# Mutating a nanobody against 6-carboxy-5,6,7,8-tetrahydropterin synthase

The target is 6-carboxy-5,6,7,8-tetrahydropterin synthase from Pseudomonadota: MITLSKTFTIEAAHYLPERPNPHGHSYEVEVWVKGDENSDYVIGEAKFDQKASAVVSQLDHRVLNDVIPVPTTENIARWIWNNLESELSLFKVVVRRPTIKMACEYYGGNYGIRGYAFTQPK

The starting nanobody, numbered sequentially rather than by an antibody scheme: EVQLVESGGGLVQPGGSLRLSCAASGGTSNSIVDGWFRQAPGKEREFVAAIIASLGRTAYADSVKGRFTISADNSKNTAYLQMNSLKPEDTAVYYCAKGNQVKWRDWGQGTLVTVSS

Here is the predicted structure of the unmutated complex.
């Protein structure tokens, strides 16, 4: 398996149910795609940039609650994955919060709404 | 398909109060988050408040914090927005929404709130 990645920076604010004070943050977003290791290309650079930026830019300069009901780093990563998986052969999405030195790596999967109370507290 | 219907909008003087309701009916909903949004003339729709009723957790936009209170009554399948100390800047069409943690799924048609003398 071979992968290719592209990194974006977004500036966004959010209001979280567990955090009463809103904050603006810089996020670093990495989109990783997988390809056939026997091919000369995973994906063309222009196509990759066009598809990935079209989704990631929707979060830039936004109050994330407009788009994502609970805009945790994990749910931002899930949102980006969900909006790109039909366009790109995703390996992972990484969302970094540089100011607090934290990152979420999301490799895809089903996130069950019914299991909300049994998932990681935030 | 879940249908959301807002009610409780109207004309109110500055400093007044209104309580909006969002009744949900029809279909099966996997939603866990109730939200309120508003759209003033010539502006984009903006987030106002959200609640995860099962956890008693709320979030508010800065512009309404301390004046608005979101709540939910699971027995009536209804969410509420109590709006106090209303200002002319609060004039907008108010929409309710339901979703999961990642996506707003269902939207109401809106109810008009006008704050003016």
């Amino acid at each position: 398996m071979i992968t290719l990645s592209k990194t974006f920076t977004i500036e966004a604010a959010h209001y979280l149910p567990e955090r009463p004070n809103p904050h603006g943050h810089s996020y670093e977003v990495e989109v990783w795609v997988k390809g056939d290791e026997n091919s000369d290309y995973v994906i063309g650079e222009a196509k990759f940039d066009q598809k990935a930026s079209a989704v990631v830019s929707q979060l830039d300069h936004r109050v994330l609650n407009d788009v994502i009901p609970v805009p945790t780093t994990e749910n931002i990563a899930r949102w980006i994955w969900n909006n790109l998986e039909s366009e790109l052969s995703l390996f992972k999405v990484v969302v970094r919060r540089p100011t607090i030195k934290m990152a979420c790596e999301y490799y895809g999967g089903n996130y069950g709404i019914r299991g909300y109370a049994f998932t990681q507290p935030k | 398909e879940v249908q959301l219907v807002e009610s409780g909008g109207g004309l109110v003087q500055p400093g007044g109060s209104l309580r909006l309701s969002c009744a949900a009916s029809g279909g099966t909903s996997n939603s866990i988050v109730d939200g309120w949004f508003r759209q003033a003339p010539g502006k984009e729709r903006e987030f106002v408040a959200a609640i995860i009723a099962s956890l008693g957790r709320t979030a508010y936009a800065d512009s309404v914090k301390g004046r608005f209170t979101i709540s939910a009554d699971n027995s009536k399948n209804t969410a509420y927005l109590q709006m106090n100390s209303l200002k002319p800047e609060d004039t907008a069409v108010y929409y309710c929404a339901k979703g999961n943690q990642v996506k707003w799924r269902d939207w109401g048609q809106g109810t008009l709130v006008t704050v003016s003398s």

Every structure and binding outcome here is a computed prediction, and nothing has been measured.

Round 1. Problem: Would you keep the nanobody variant Q101→D/K103→T or drop it? Solution: Keep it; predicted binding improves, and it becomes the running best. Both positions lie in CDR3. Like the glutamine, D101 hydrogen-bonds to target Y111 and, backbone to backbone, to target V70. It gives up contact with target Y116 but adds hydrogen bonds to target N75. Position 103 only grazes the target before and after, so the N75 bonds are the likelier explanation, though the paired mutations cannot be separated.

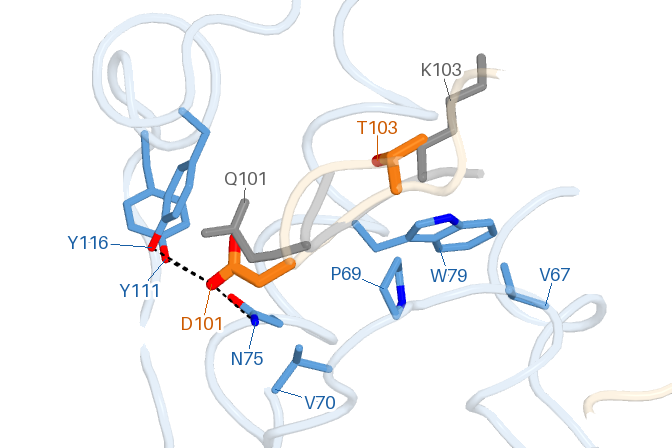
Q101→D/K103→T, with old side chains in gray, new ones in orange, and target residues including V70, N75 and Y111 in blue. Throughout, dashed lines are the polar contacts of just the one model drawn; the text counts only contacts that most of the models share.

Round 2. Problem: What is the expected affinity change for V102→L? Solution: A predicted decrease, so valine stays. In CDR3, V102 nestles against target N75, R78, W79 and Y111. Leucine loses W79, the pose shifts, and the binder's K65 loses its hydrogen bond to the backbone of target P20. The longer side chain may not fit without displacing the nanobody.

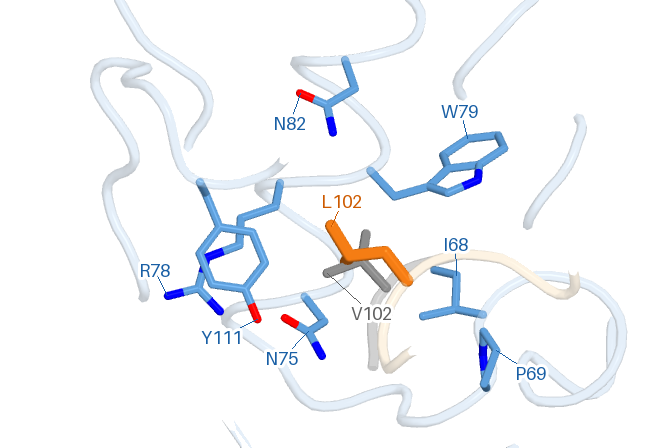
V102→L beside target N75, R78, W79 and Y111.

Round 3. Problem: Does V33→W/V102→A reduce the binder's predicted hold on the target? Solution: Yes, the modelled hold is greatly reduced, and the pair is discarded. In the running best, V33 of CDR1 rests on target P69, and V102 sits against the patch around target W79. The variant cannot be placed reliably. Tryptophan might crowd the proline and alanine might leave a gap, but either mutation could be responsible.

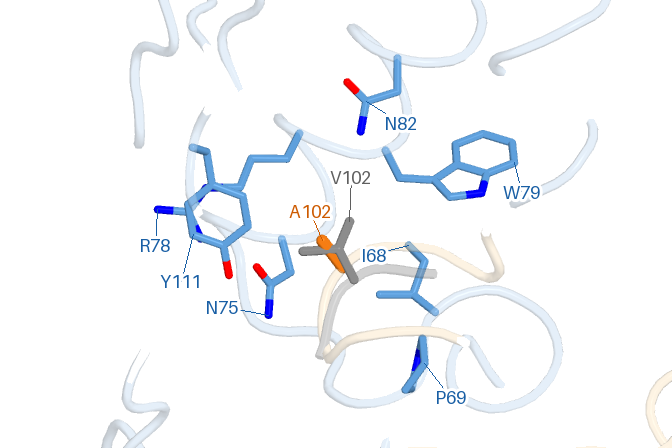
V102→A beside target N75, R78, W79 and Y111.

Round 4. Problem: Is D101→F/W104→I predicted to strengthen or weaken binding? Solution: It is predicted to weaken it sharply, so the running best stands. In CDR3, W104 lies against target V67 and P69 and hydrogen-bonds to the backbone of target N65, while D101 bonds to target V70, N75 and Y111. No trustworthy complex emerges for the variant. Neither new side chain can form hydrogen bonds, which plausibly contributes.

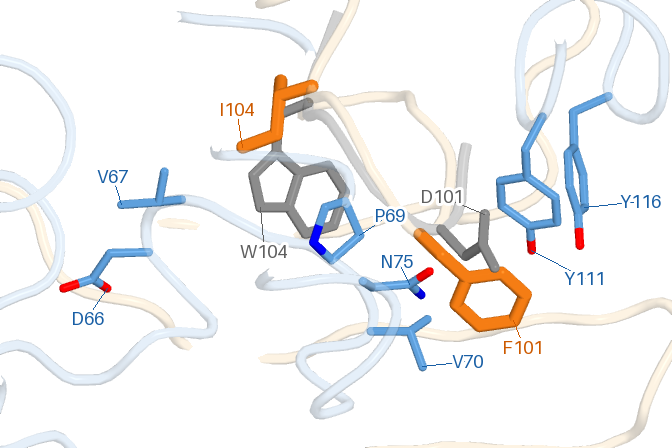
D101→F/W104→I laid onto the earlier pose, with target V67, P69, V70 and N75.

Round 5. Problem: Would you keep T58→V or drop it? Solution: Either way; predicted binding hardly shifts, and the running best retains threonine. This CDR2 residue brushes target L16, P17 and P20, whereas valine brushes only P17. Exchanging a hydroxyl for a methyl preserves the shape, which seems to be enough at this edge of the interface.

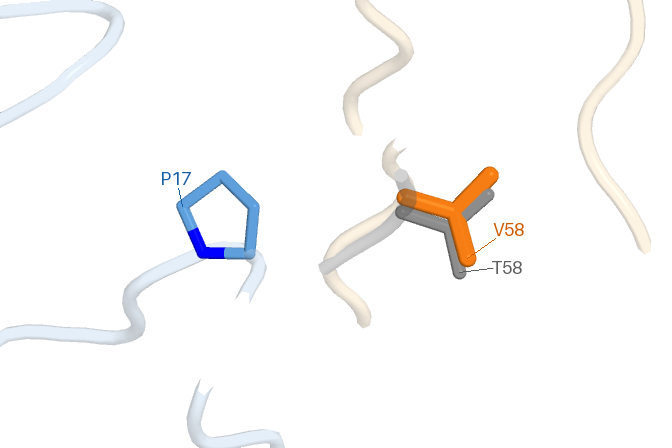
T58→V beside target P17.

Round 6. Problem: What is the expected affinity change for T58→W? Solution: A predicted decrease, and threonine stays. Tryptophan only skims target L16 and P17, and the light contact with P20 goes. Elsewhere, the binder's D101 loses both its hydrogen bond and its packing with target Y111. The extra bulk apparently earns nothing locally and may disturb how CDR3 sits.

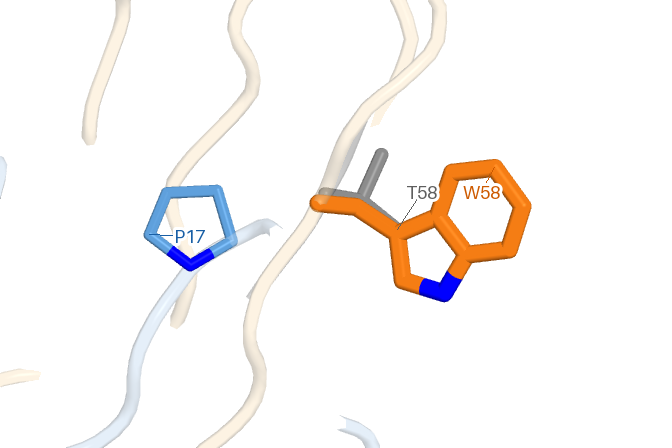
T58→W beside target P17.

Round 7. Problem: May I ask whether I52→R/T58→S reduces the predicted hold on the target? Solution: Yes, the modelled hold is much reduced, and neither mutation is kept. In CDR2, I52 leans on target P17, while T58 is peripheral. The variant has no dependable placement. Putting a long, charged arginine where a nonpolar side chain meets proline is a reasonable suspect, although the serine is not tested alone.

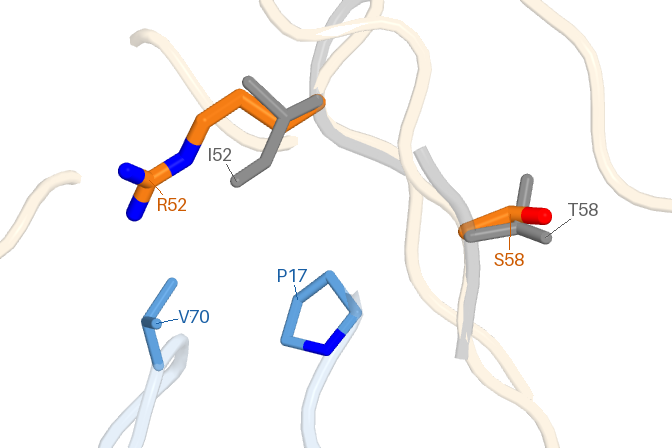
I52→R/T58→S laid onto the earlier pose, with target P17 and V70.

Round 8. Problem: Is I32→Y/A59→L predicted to strengthen or weaken binding? Solution: Neither; predicted binding stays about the same, and the running best is unchanged. In CDR1, I32 touches target F118, but tyrosine finds no lasting partner. In CDR2, A59 meets target Y15 and P17, whereas leucine meets L16 and P17. The binder's D62 also stops packing against target Y15, and its D101 lets go of target Y111. The contacts do not explain why these losses cost so little.

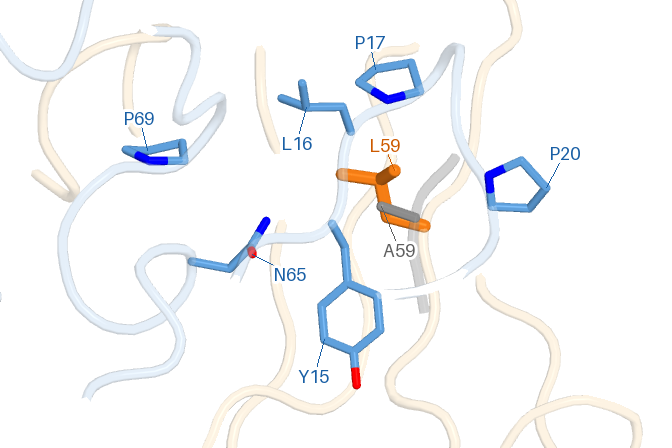
A59→L beside target Y15, L16 and P17.

Round 9. Problem: Would you keep D101→S/R105→I or drop it? Solution: Keep it; computed binding improves, and both CDR3 mutations enter the running best. S101 retains the backbone hydrogen bonds to target V70 and N75 but lacks aspartate's side-chain bonds to N75 and Y111, so those appear dispensable. Position 105 has no persistent target contact in either form. The contacts alone do not explain the gain. Serine may be easier to bury than a charged aspartate, but isoleucine could also contribute indirectly.

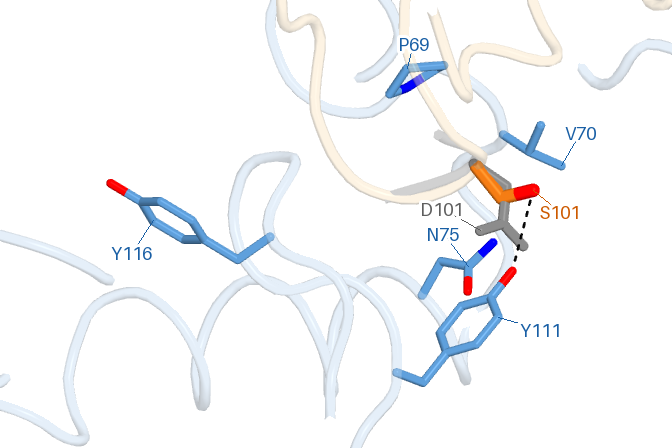
D101→S beside target V70, N75 and Y111.

Round 10. Problem: What is the expected affinity change for V102→Y/I105→V? Solution: A predicted decrease, so the pair is dropped. Y102 still meets target N75 and R78 and reaches N82, but it loses valine's contacts with W79 and Y111. Position 105 remains without a steady partner. As with leucine in round 2, a larger residue at 102 seems to fit poorly, though this round does not isolate it.

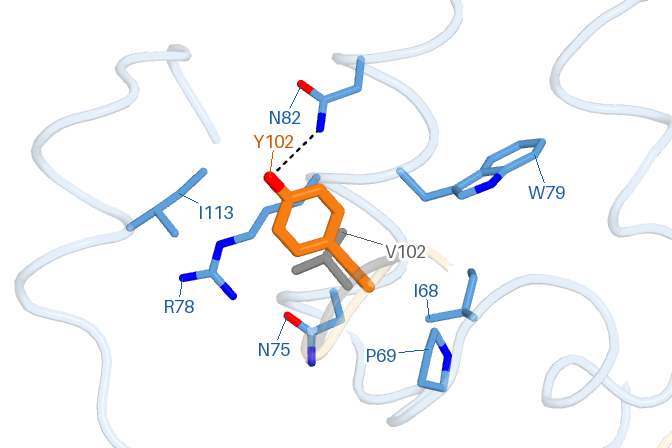
V102→Y beside target N75, R78, W79 and N82.

Round 11. Problem: Does N100→M/W104→M reduce how well the binder is predicted to hold on? Solution: Yes, the modelled hold falls steeply, and the running best stands. In CDR3, N100 only grazes target P69 and G112, while W104 covers target V67 and P69 and bonds to the N65 backbone. The variant's position on the target is uncertain. Methionine has neither tryptophan's flat ring nor its side-chain hydrogen-bond donor. This result and round 4 both suggest that W104 is an anchor, but each includes another mutation.

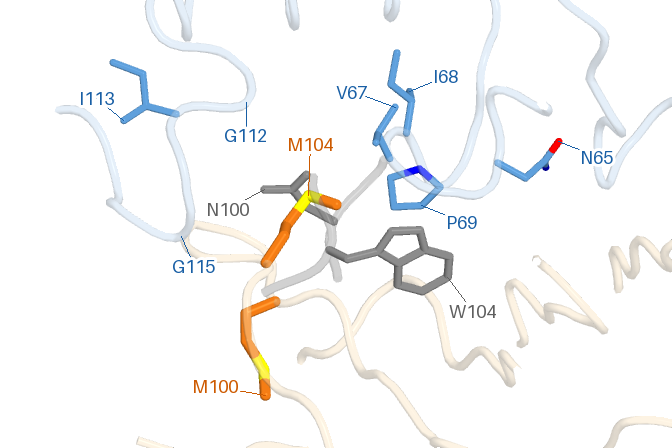
N100→M/W104→M laid onto the earlier pose, with target N65, V67, P69 and G112.

Round 12. Problem: Is R57→V/T103→L predicted to strengthen or weaken binding? Solution: It is predicted to weaken it, and is set aside. In CDR2, R57 lies along target P17 and E18, while valine reaches only P17. In CDR3, L103 adds only glancing contacts with target N82 and N83. The binder's D62 also loses its packing with target Y15. Reduced contact with that target loop may be the cost, though either mutation could matter.

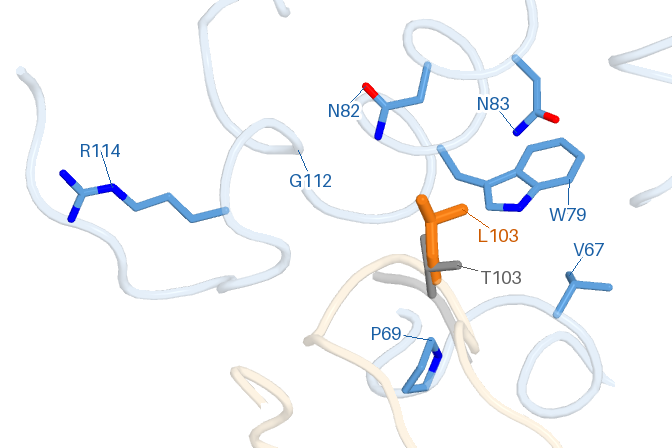
T103→L beside target W79, N82 and N83.

Round 13. Problem: Would you keep S101→Q/V102→T or drop it? Solution: Drop it; predicted binding suffers. Q101 preserves the backbone bond to target V70 but loses serine's packing there and the bond to target N75. T102 keeps target N75 and R78 but loses W79 and Y111. Threonine is shaped like valine, so its hydroxyl may be a poor match for those aromatic neighbours, although glutamine may share the blame.

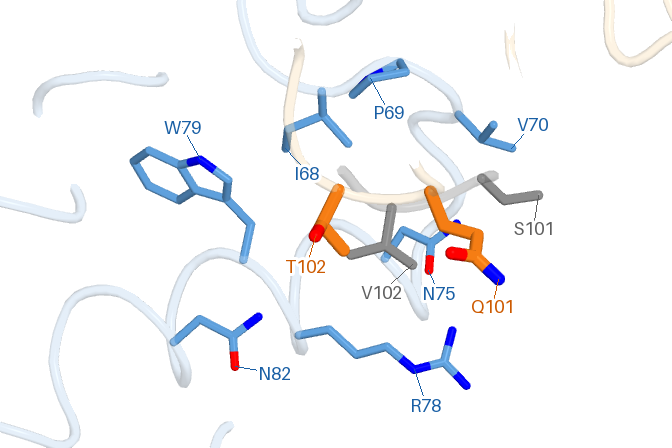
S101→Q/V102→T beside target V70, N75, R78 and W79.

Round 14. Problem: What is the expected affinity change for R57→Y? Solution: A predicted increase, and Y57 joins the running best. Tyrosine keeps the contact with target P17 and trades E18 for V70. This mutation comes alone, so the gain belongs to it, even though the binder's D62 loses a backbone hydrogen bond with target Y15. An aromatic ring probably suits the nonpolar proline and valine better than a flexible, charged arginine does.

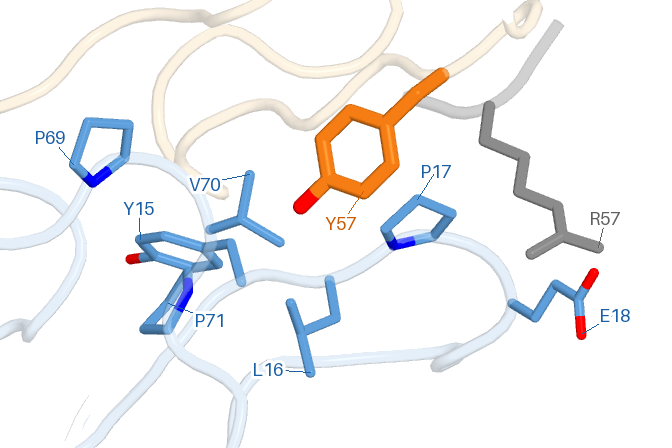
R57→Y beside target P17, E18 and V70.

Round 15. Problem: If you don't mind my asking, does Y57→M/N100→V reduce the predicted hold? Solution: Yes, the modelled hold is far weaker, and the pair is rejected. In the running best, Y57 spans target P17 and V70, and N100 now rests against target G112 and hydrogen-bonds to its backbone. The variant docks differently, with M57 against target N82 and I113, and V100 just brushing target Y116. Losing the ring, the polar amide or both may remove what favors the earlier orientation.

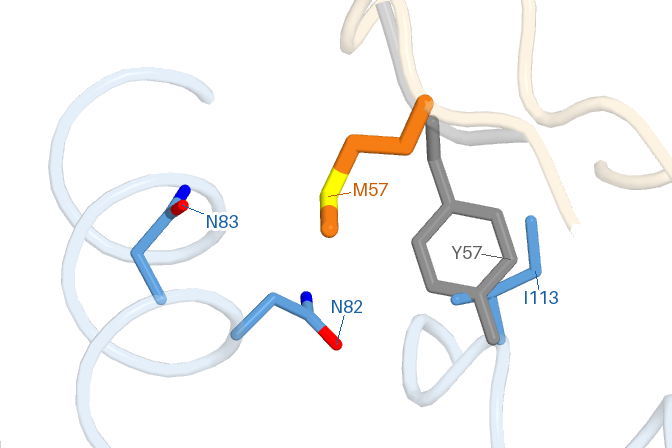
Y57→M with the old binder laid onto the new pose, beside target N82, N83 and I113.

Round 16. Problem: Is L55→R/A59→V predicted to strengthen or weaken binding? Solution: It is predicted to strengthen it, and both CDR2 mutations are kept. V59 preserves alanine's contact with target Y15 and adds L16, whereas leucine in round 8 gains L16 at the expense of Y15. L55 has no steady partner, and R55 only skims target Y111. A snugger fit at 59 is the more visible explanation, but the arginine may help too.

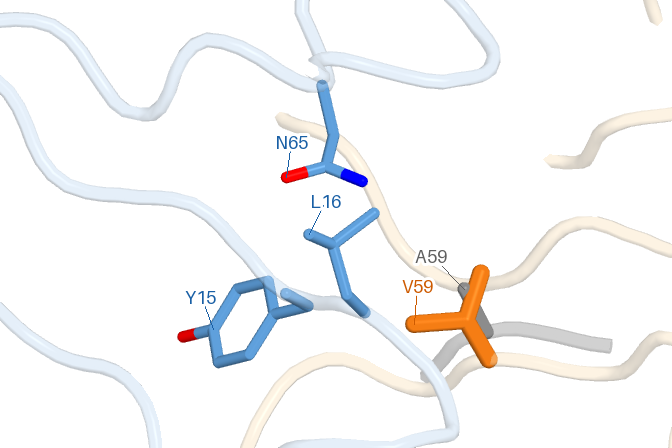
A59→V beside target Y15, L16 and N65.

The best design overall carries L55→R/R57→Y/A59→V/Q101→S/K103→T/R105→I. It is predicted to bind far better than the start, with a confidently modelled interface.

Its sequence is: EVQLVESGGGLVQPGGSLRLSCAASGGTSNSIVDGWFRQAPGKEREFVAAIIASRGYTVYADSVKGRFTISADNSKNTAYLQMNSLKPEDTAVYYCAKGNSVTWIDWGQGTLVTVSS

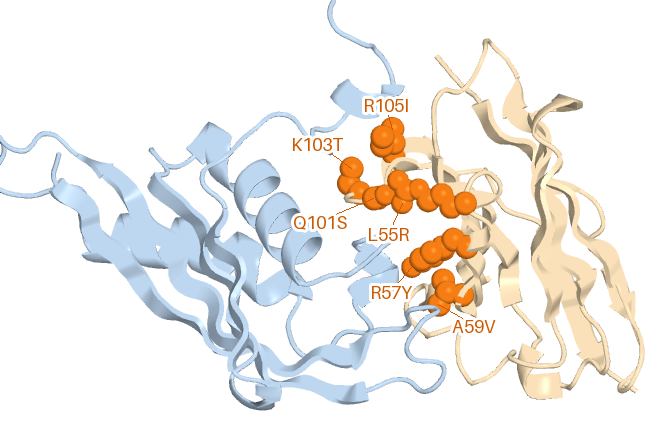
The whole final complex, with the target in pale blue, the binder in pale orange and side chains that differ from the start as orange spheres.

What, then, does this target want from a binder? In CDR3, the predictions favor a small polar serine at 101, whose backbone bonds to target V70 and N75, and a compact nonpolar valine at 102, against target N75, R78, W79 and Y111. They also favor keeping W104 over target V67 and P69, and N100 beside target G112, although those two are only ever mutated alongside other positions.

In CDR2, they favor an aromatic ring at 57 spanning target P17 and V70, and probably a modest nonpolar residue at 59 against target Y15 and L16. In CDR1, V33 rests on target P69. The framework also takes part, though it is never varied: its F37, F47, A61 and D62 together meet target Y15, P22, N65 and D66.

The predictions disfavor extra bulk at binder positions 58 and 102. On the weaker evidence of paired mutations, they also disfavor a smaller or more polar residue at 102, large residues at 33 and 101, arginine at 52, and aliphatic replacements for W104.